The binder covers a surface of the target, a GYD domain superfamily protein from unclassified Euryarchaeota, where the exposed edge of a β-sheet runs beside a helix. All effects and structures described here are predictions, and none rests on binding measurements.

Target sequence: MPQYIRLVTLTDSAVRNVRKLGDMLAQARKVWEAHGCRIVQAWSTLGPYDLVAVIEGPDDATVMKAAALNAQDGNFRAVTLPAVGLNEFIASLK

Starting binder: DEEIEEILEKAKEFLEEKGILKNVKKVEYGEGSYKKLGNIPAIAAKFEDENGPKYVAVFALSDGEIIDAYVTRDEERALKIAEKFI

This is the structural model for those sequences.
């Protein structure tokens, strides 16, 4: 199933309520799963992004719909990168 | 369209601020590049920066705030995105 890397920044509103991050992520997970997607792995990061996550979903349009719906609650802003496993990519070059 | 161009200018700033694009030289979009995902405007465009072309699908609020952007340099991947999204 296709994978996507999401580079996520929390909005000012979300940062002010950061003690509720677990609830925000639980709600986001419900939206992903309602669209046949899932969070494969996620990290809190220090630097220009607050979270980095790997999402799995059936196609670009479905993933983008779920991502946009997750962003509407005002907690997340993101860049989404379609991704391919590195070994798979290297094998395709041969 | 004035709305499309305003959103794409904000998308350029958004992507440059996040380090995804650098010194954007050209932004191209075609007719039919604009669609809505529910009430969320979505715009597909090609951004050329100092590292070459990138295909971008941008999602915004009605006031033009960028909420998400899909970005790819992979030609095969980009063609598949263009076929499904645009």
């Amino acid at each position: 199933m296709p994978q996507y890397i999401r580079l996520v920044t929390l909005t000012d509103s979300a940062v002010r309520n950061v003690r509720k991050l677990g609830d925000m992520l639980a709600q986001a997970r419900k939206v992903w799963e309602a669209h046949g997607c899932r969070i494969v792995q996620a990290w809190s990061t220090l630097g220009p992004y607050d979270l980095v996550a790997v999402i799995e979903g059936p196609d670009d349009a479905t993933v983008m719909k779920a991502a946009a719906l997750n962003a509407q609650d005002g907690n997340f802003r993101a860049v989404t990168l379609p991704a391919v496993g590195l070994n798979e990519f290297i094998a395709s070059l041969k | 369209d004035e709305e499309i161009e305003e959103i794409l200018e904000k998308a350029k700033e958004f992507l440059e601020e996040k380090g995804i694009l650098k010194n954007v030289k050209k932004v191209e979009y075609g007719e039919g590049s604009y669609k809505k995902l529910g009430n969320i405007p979505a715009i597909a465009a090609k951004f050329e920066d100092e590292n070459g072309p990138k295909y971008v699908a941008v999602f915004a609020l009605s006031d033009g705030e960028i909420i998400d952007a899909y970005v790819t340099r992979d030609e095969e991947r980009a063609l598949k995105i263009a076929e499904k999204f645009i």

The binder's fifth strand pairs with the target's edge strand through backbone hydrogen bonds to target A78 and T80. On one side, the binder's sheet rests on the target helix around M64 and A68. On the other, its first helix reaches target T9, Y49 and V79. Each mutant is made from, and compared with, the baseline, meaning the best design so far. Substitutions are always in the binder.

G19→A + Y70→S changes a loop glycine with no steady target contact and a fifth-strand tyrosine that packs on target D60 and M64. This mutant is predicted to bind far more loosely than the starting design, which stays the baseline. No reliable pose emerges. Losing the aromatic ring is a plausible cause, but the two substitutions cannot be separated here.

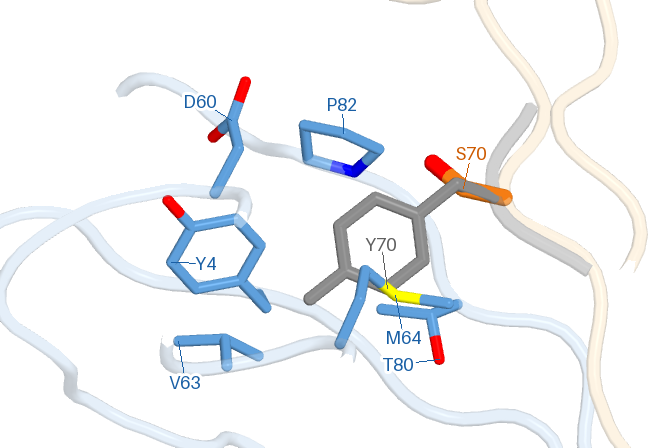
Y70→S near target D60, M64 and P82, with the old side chain in gray, the new one in orange and target residues in blue. In every panel, a dashed line is a polar contact in that particular model; the text counts only contacts that most of the models share.

R77→H replaces an arginine in the binder's second helix that forms a salt bridge with target D60 and packs on target P82. Following the substitution, the modelled complex is much less stable and has no well-defined arrangement. Histidine is shorter and mostly uncharged, so it probably cannot sustain the salt bridge.

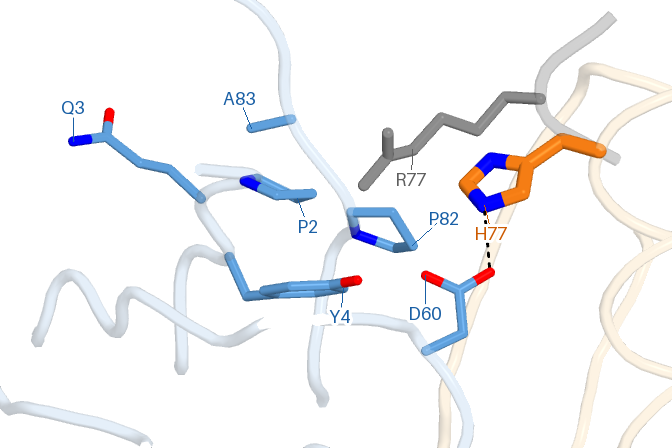
R77→H near target Y4, D60 and P82.

D68→W alters a fifth-strand aspartate that pairs with the charge of target R6, hydrogen-bonds to target T80 and lies against target M64 and A78. The mutant is expected to bind far worse. Its placement on the target is uncertain. Tryptophan removes the charge and adds a bulky ring beside the paired strands, and either could be responsible.

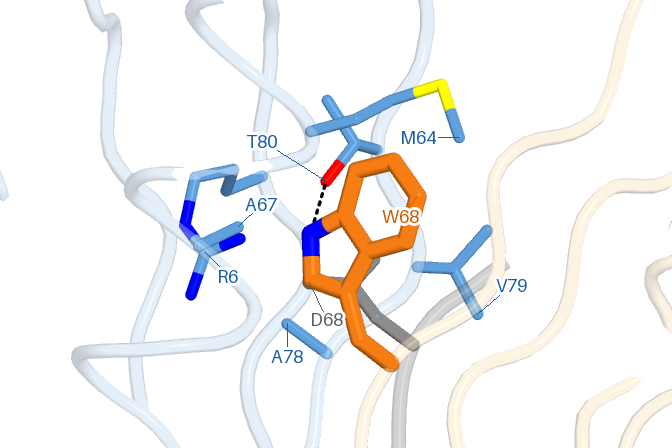
D68→W near target R6, M64, A78 and T80.

A42→M + Y70→S combines a third-strand position that makes no steady target contact with the tyrosine that rests on target D60 and M64. Predicted binding is much looser, again without a dependable pose. Suspicion falls on Y70→S, which both double mutants share, although neither isolates it.

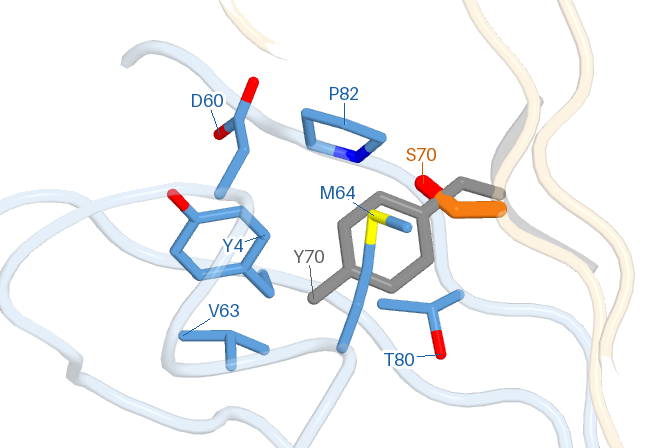
Y70→S near target Y4, D60, M64 and P82.

I20→G + K84→E changes a loop isoleucine that packs on target V79 and a second-helix lysine that only grazes target D59. The computed complex is about equally stable, and the baseline is kept. G20 just brushes target Y49, while E84 packs on target A61 but brings its negative charge close to target D59. Binder K18 loses its hydrogen bond to target T9, and binder I40 picks up target L69. Gains and losses may cancel.

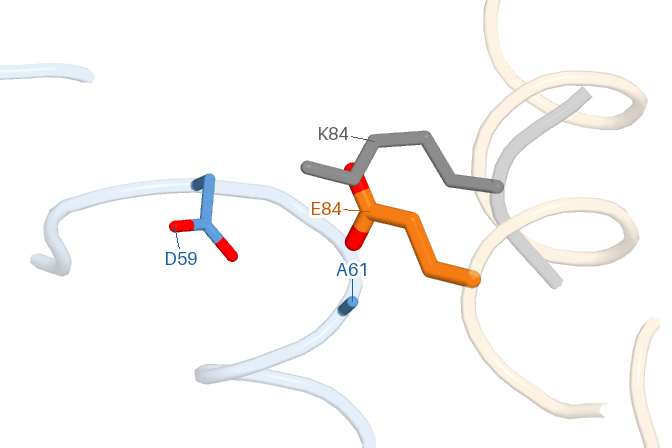
K84→E near target D59 and A61, with the old binder laid onto the new pose.

R77→L returns to the binder arginine that meets target D60 and P82. The prediction is that this mutant binds far worse. It finds no settled position on the target. Leucine could in principle pack on a proline, but it offers an aspartate nothing, which suggests that hydrophobic contact alone is not enough here.

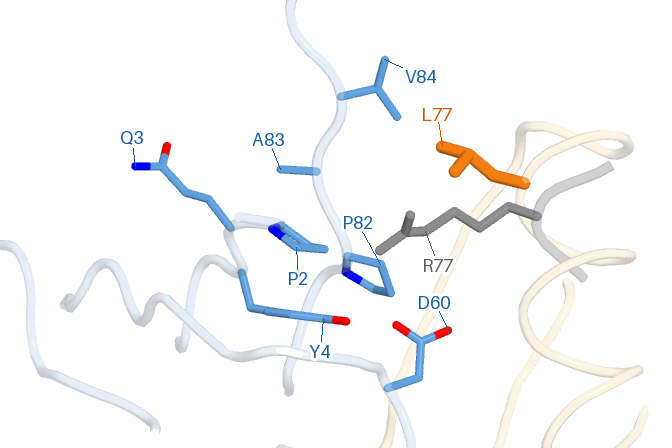
R77→L near target Y4, D60 and P82.

I20→L swaps the loop residue lying on target V79 for its isomer. The mutant is predicted to bind much more loosely, and no trustworthy pose results. The contacts do not explain this, especially as glycine was tolerated here alongside K84→E.

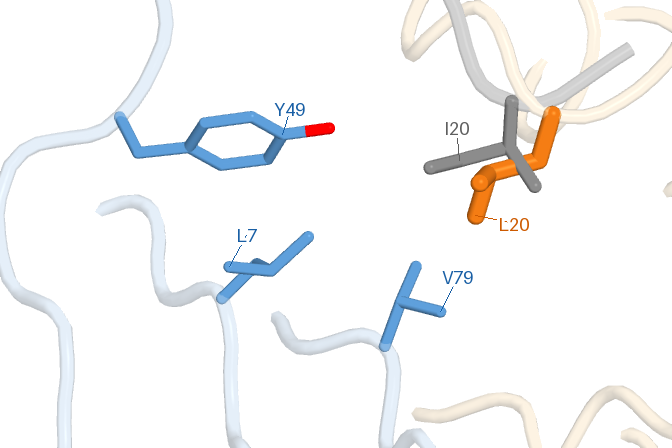
I20→L near target L7, Y49 and V79.

R77→S puts a small polar residue in place of the arginine that bridges to target D60 and leans on target P82. With this substitution the modelled complex is far less stable, and its geometry is unresolved. Histidine, leucine and serine differ widely, yet all lack arginine's reach and positive charge, so that combination is likely what the position needs.

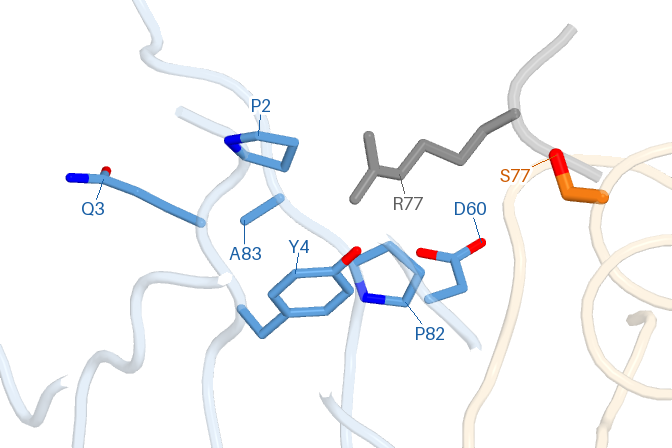
R77→S near target D60 and P82, with the mutant laid onto the earlier design's pose.

G19→A + A42→M changes the loop glycine and the third-strand alanine, neither of which has a steady contact with the target. This mutant is expected to bind better, and it becomes the baseline. The new residues make no steady target contact either, so the interface offers no direct explanation. Alanine may stiffen the loop and methionine may improve the binder's own packing, but neither can be credited alone.

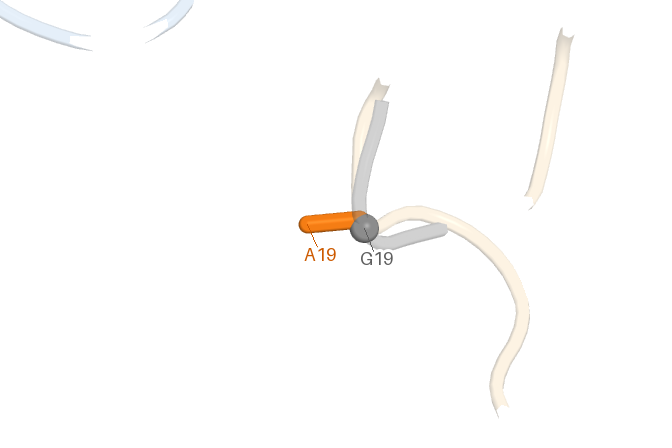
G19→A, with no target residue close enough to be drawn.

Y70→S is now made by itself, on a baseline where the tyrosine hydrogen-bonds to target D60 and packs on target D60, M64 and P82. Predicted binding is far looser. Serine keeps only the M64 contact, and binder T72 also loses target P82. The ring appears to tie the target's helix and edge strand to the binder, and its loss could account for both earlier double mutants containing Y70→S.

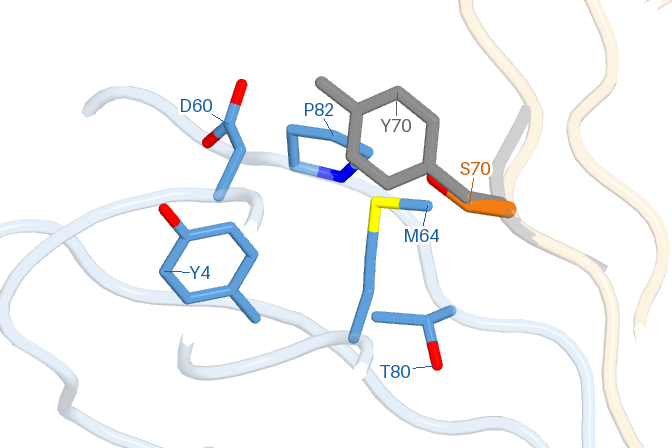
Y70→S near target D60, M64, T80 and P82.

F14→Y adds a hydroxyl to a first-helix ring that, in this baseline, packs on target R77 and A78. The computed complex is more stable, and the substitution joins the baseline. Y14 keeps both contacts and hydrogen-bonds to the backbone of target A78, which probably anchors the ring. The neighbors shift too: binder A19 takes over target V79 from I20, which moves to target P48 and Y49, while binder K18 loses its T9 hydrogen bond and Y49 packing.

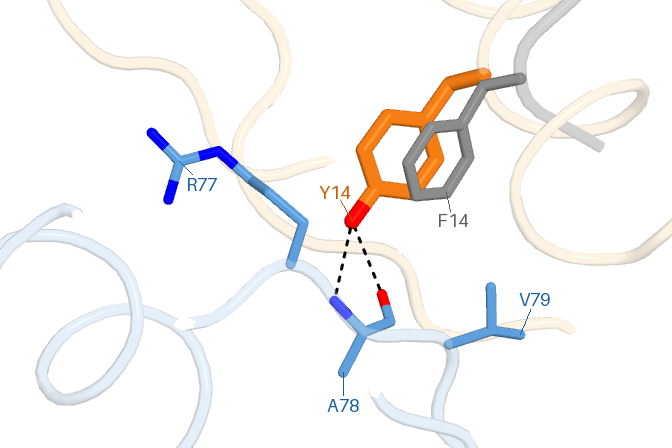
F14→Y near target R77, A78 and V79.

Y70→S is repeated with Y14 in place, where Y70 packs on target Y4, D60, T80 and P82 and hydrogen-bonds to D60. The mutant is predicted to bind far worse. Serine touches only target M64, and binder residues 18 to 20 slip back toward their earlier contacts. The added hydrogen bond at position 14 evidently cannot make up for the missing ring.

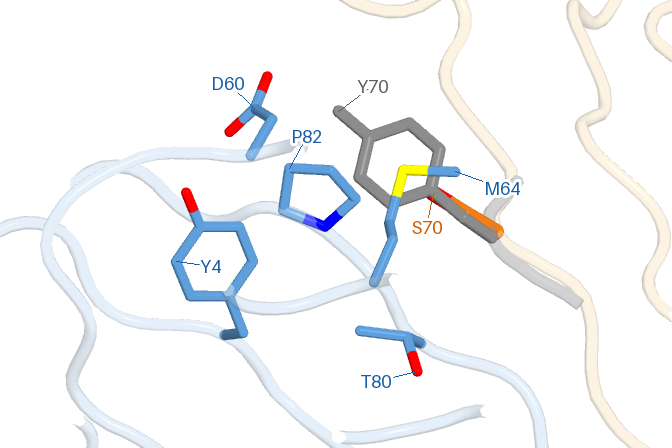
Y70→S near target Y4, D60, T80 and P82.

K18→Y replaces a first-helix lysine that packs on target T9 and makes a backbone hydrogen bond with target Y49. Modelled binding is tighter, and this mutant becomes the baseline. Y18 keeps the Y49 bond, packs on target L7, T9, Y49, A78 and V79, and hydrogen-bonds to T9 and to the backbone of target R77 and A78. Binder L15 now meets target V79, while A19 and I20 give up their contacts. A rigid ring with a polar tip likely fills this largely nonpolar patch better than a flexible lysine.

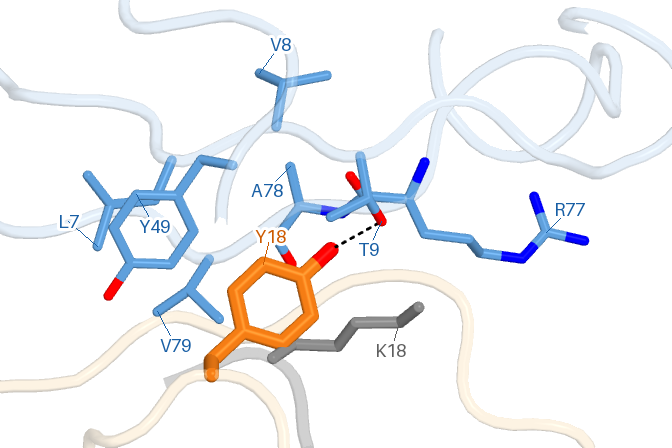
K18→Y near target L7, T9, Y49, R77, A78 and V79.

Y14→V shrinks the tyrosine that lies on target R77, A78 and V79 and bonds to the A78 backbone. Following this change, the predicted complex is much less stable. Valine scarcely reaches target R77, and binder Y18 loses its packing on target T9 and its bond to target A78. Hydrogen bonds gained by binder I67 and D68 do not compensate. The ring at 14 seems both to cover the target strand and to help position Y18.

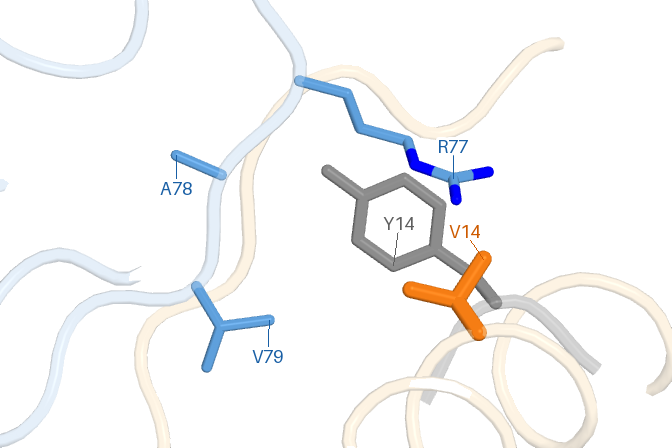
Y14→V near target R77, A78 and V79.

Y70→N puts a polar amide where tyrosine hydrogen-bonds to target D60 and packs on target D60, M64 and P82. The mutant is expected to bind far worse. Asparagine still touches M64 and P82 but loses D60, and binder T72 again leaves P82. Like serine, it can donate a hydrogen bond, but it is probably too short to deliver one to D60 and too small to fill the space.

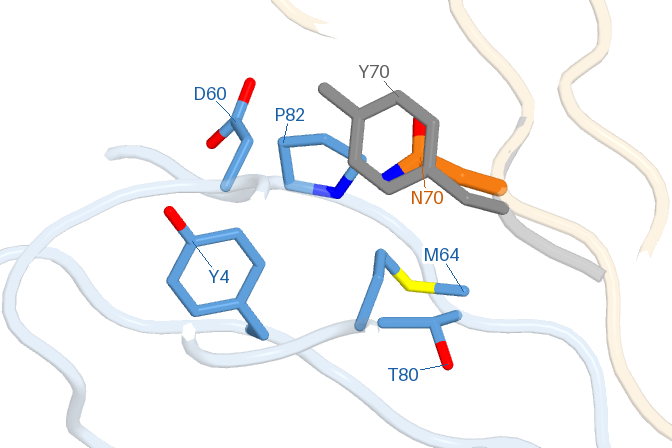
Y70→N near target D60, M64 and P82.

I40→L changes a third-strand residue that rests on A68, L69 and Q72 of the target helix. Predicted binding is much the same, so isoleucine stays. Leucine keeps A68 and Q72 and drops L69. This spot seems to accept either shape of medium-sized hydrophobic side chain.

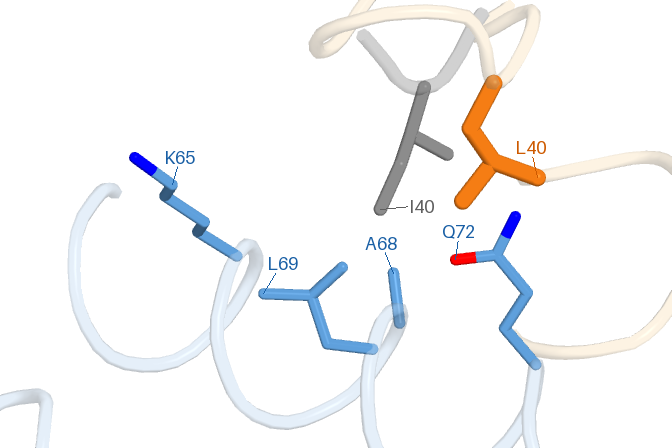
I40→L near target A68, L69 and Q72.

T72→L enlarges a fifth-strand threonine that packs on target P82. The modelled complex is far less stable. Leucine still touches P82, and the other shifts are modest: binder D68 loses target A68, while binder Y70 gains target Y4. The contacts do not account for so large a drop, though threonine's compact, β-branched shape may suit the strand better.

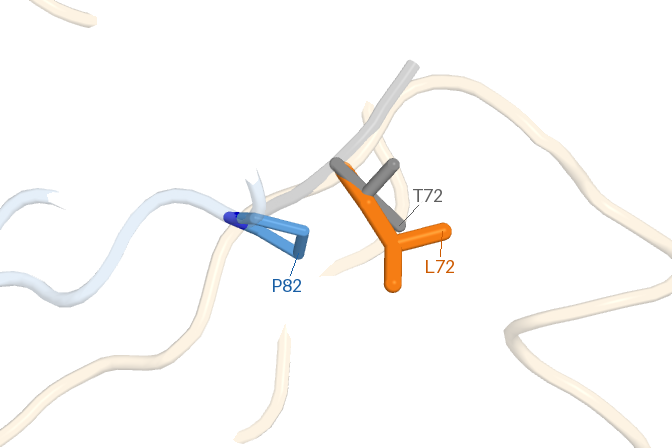
T72→L near target P82.

T72→W places a large aromatic at the same threonine beside target P82. This mutant is predicted to bind far worse. Tryptophan keeps P82 and adds a hydrogen bond to target D60, but binder Y18 loses its bond to target A78, D68 loses target A68, and F85 loses target A61. Taken with leucine, this suggests that extra bulk here disturbs the wider fit even when it makes local contacts.

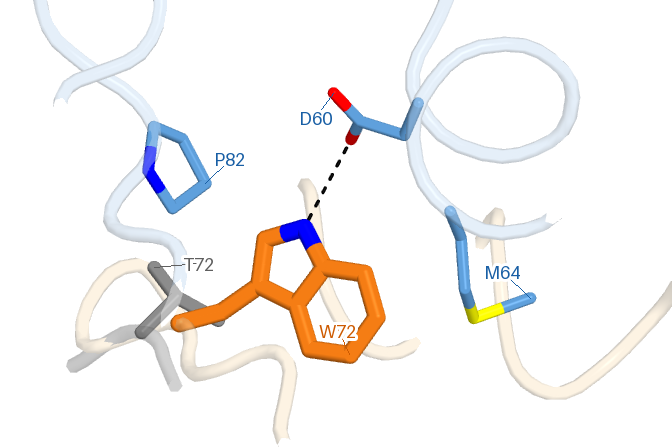
T72→W near target D60, M64 and P82.

The best design overall carries F14→Y + K18→Y + G19→A + A42→M. It is predicted to bind far better than the starting binder, and its interface is modelled with confidence.

Final binder: DEEIEEILEKAKEYLEEYAILKNVKKVEYGEGSYKKLGNIPMIAAKFEDENGPKYVAVFALSDGEIIDAYVTRDEERALKIAEKFI

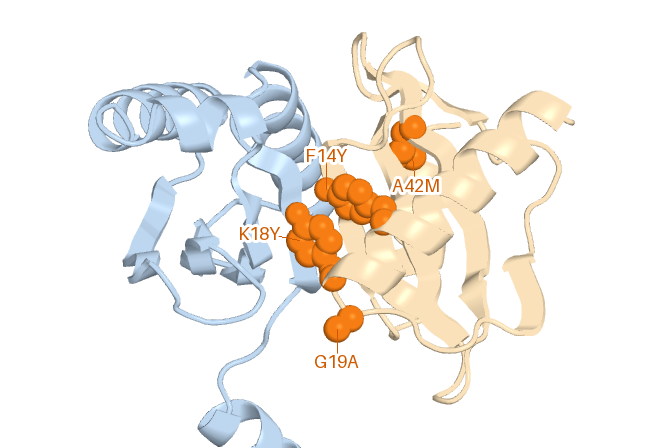
The whole final complex, with the target in pale blue, the binder in pale orange and the side chains that differ from the start as orange spheres.

For this target, the predictions favor a binder strand paired with the exposed sheet edge, here binder A69 and V71 against target A78 and T80, with tyrosines on both sides. Binder Y14 and Y18 cover the patch around target V79 and hydrogen-bond to the target backbone. Binder Y70 spans target D60, M64 and P82, where both smaller polar replacements fare badly.

They also favor complementary charges: a long, positive arginine at binder 77 for target D60, and aspartate rather than tryptophan at binder 68 for target R6. Binder L37, I40 and F59 supply hydrophobic cover for the target helix, with leucine about as good at 40. A19 and M42 help as a pair without steady target contact. The changes to avoid, on these predictions, are shrinking the rings at binder 14 or 70, removing either charge, and adding bulk at binder 72. Leucine at binder 20 also fares badly in the starting design, so even a conservative swap needs checking.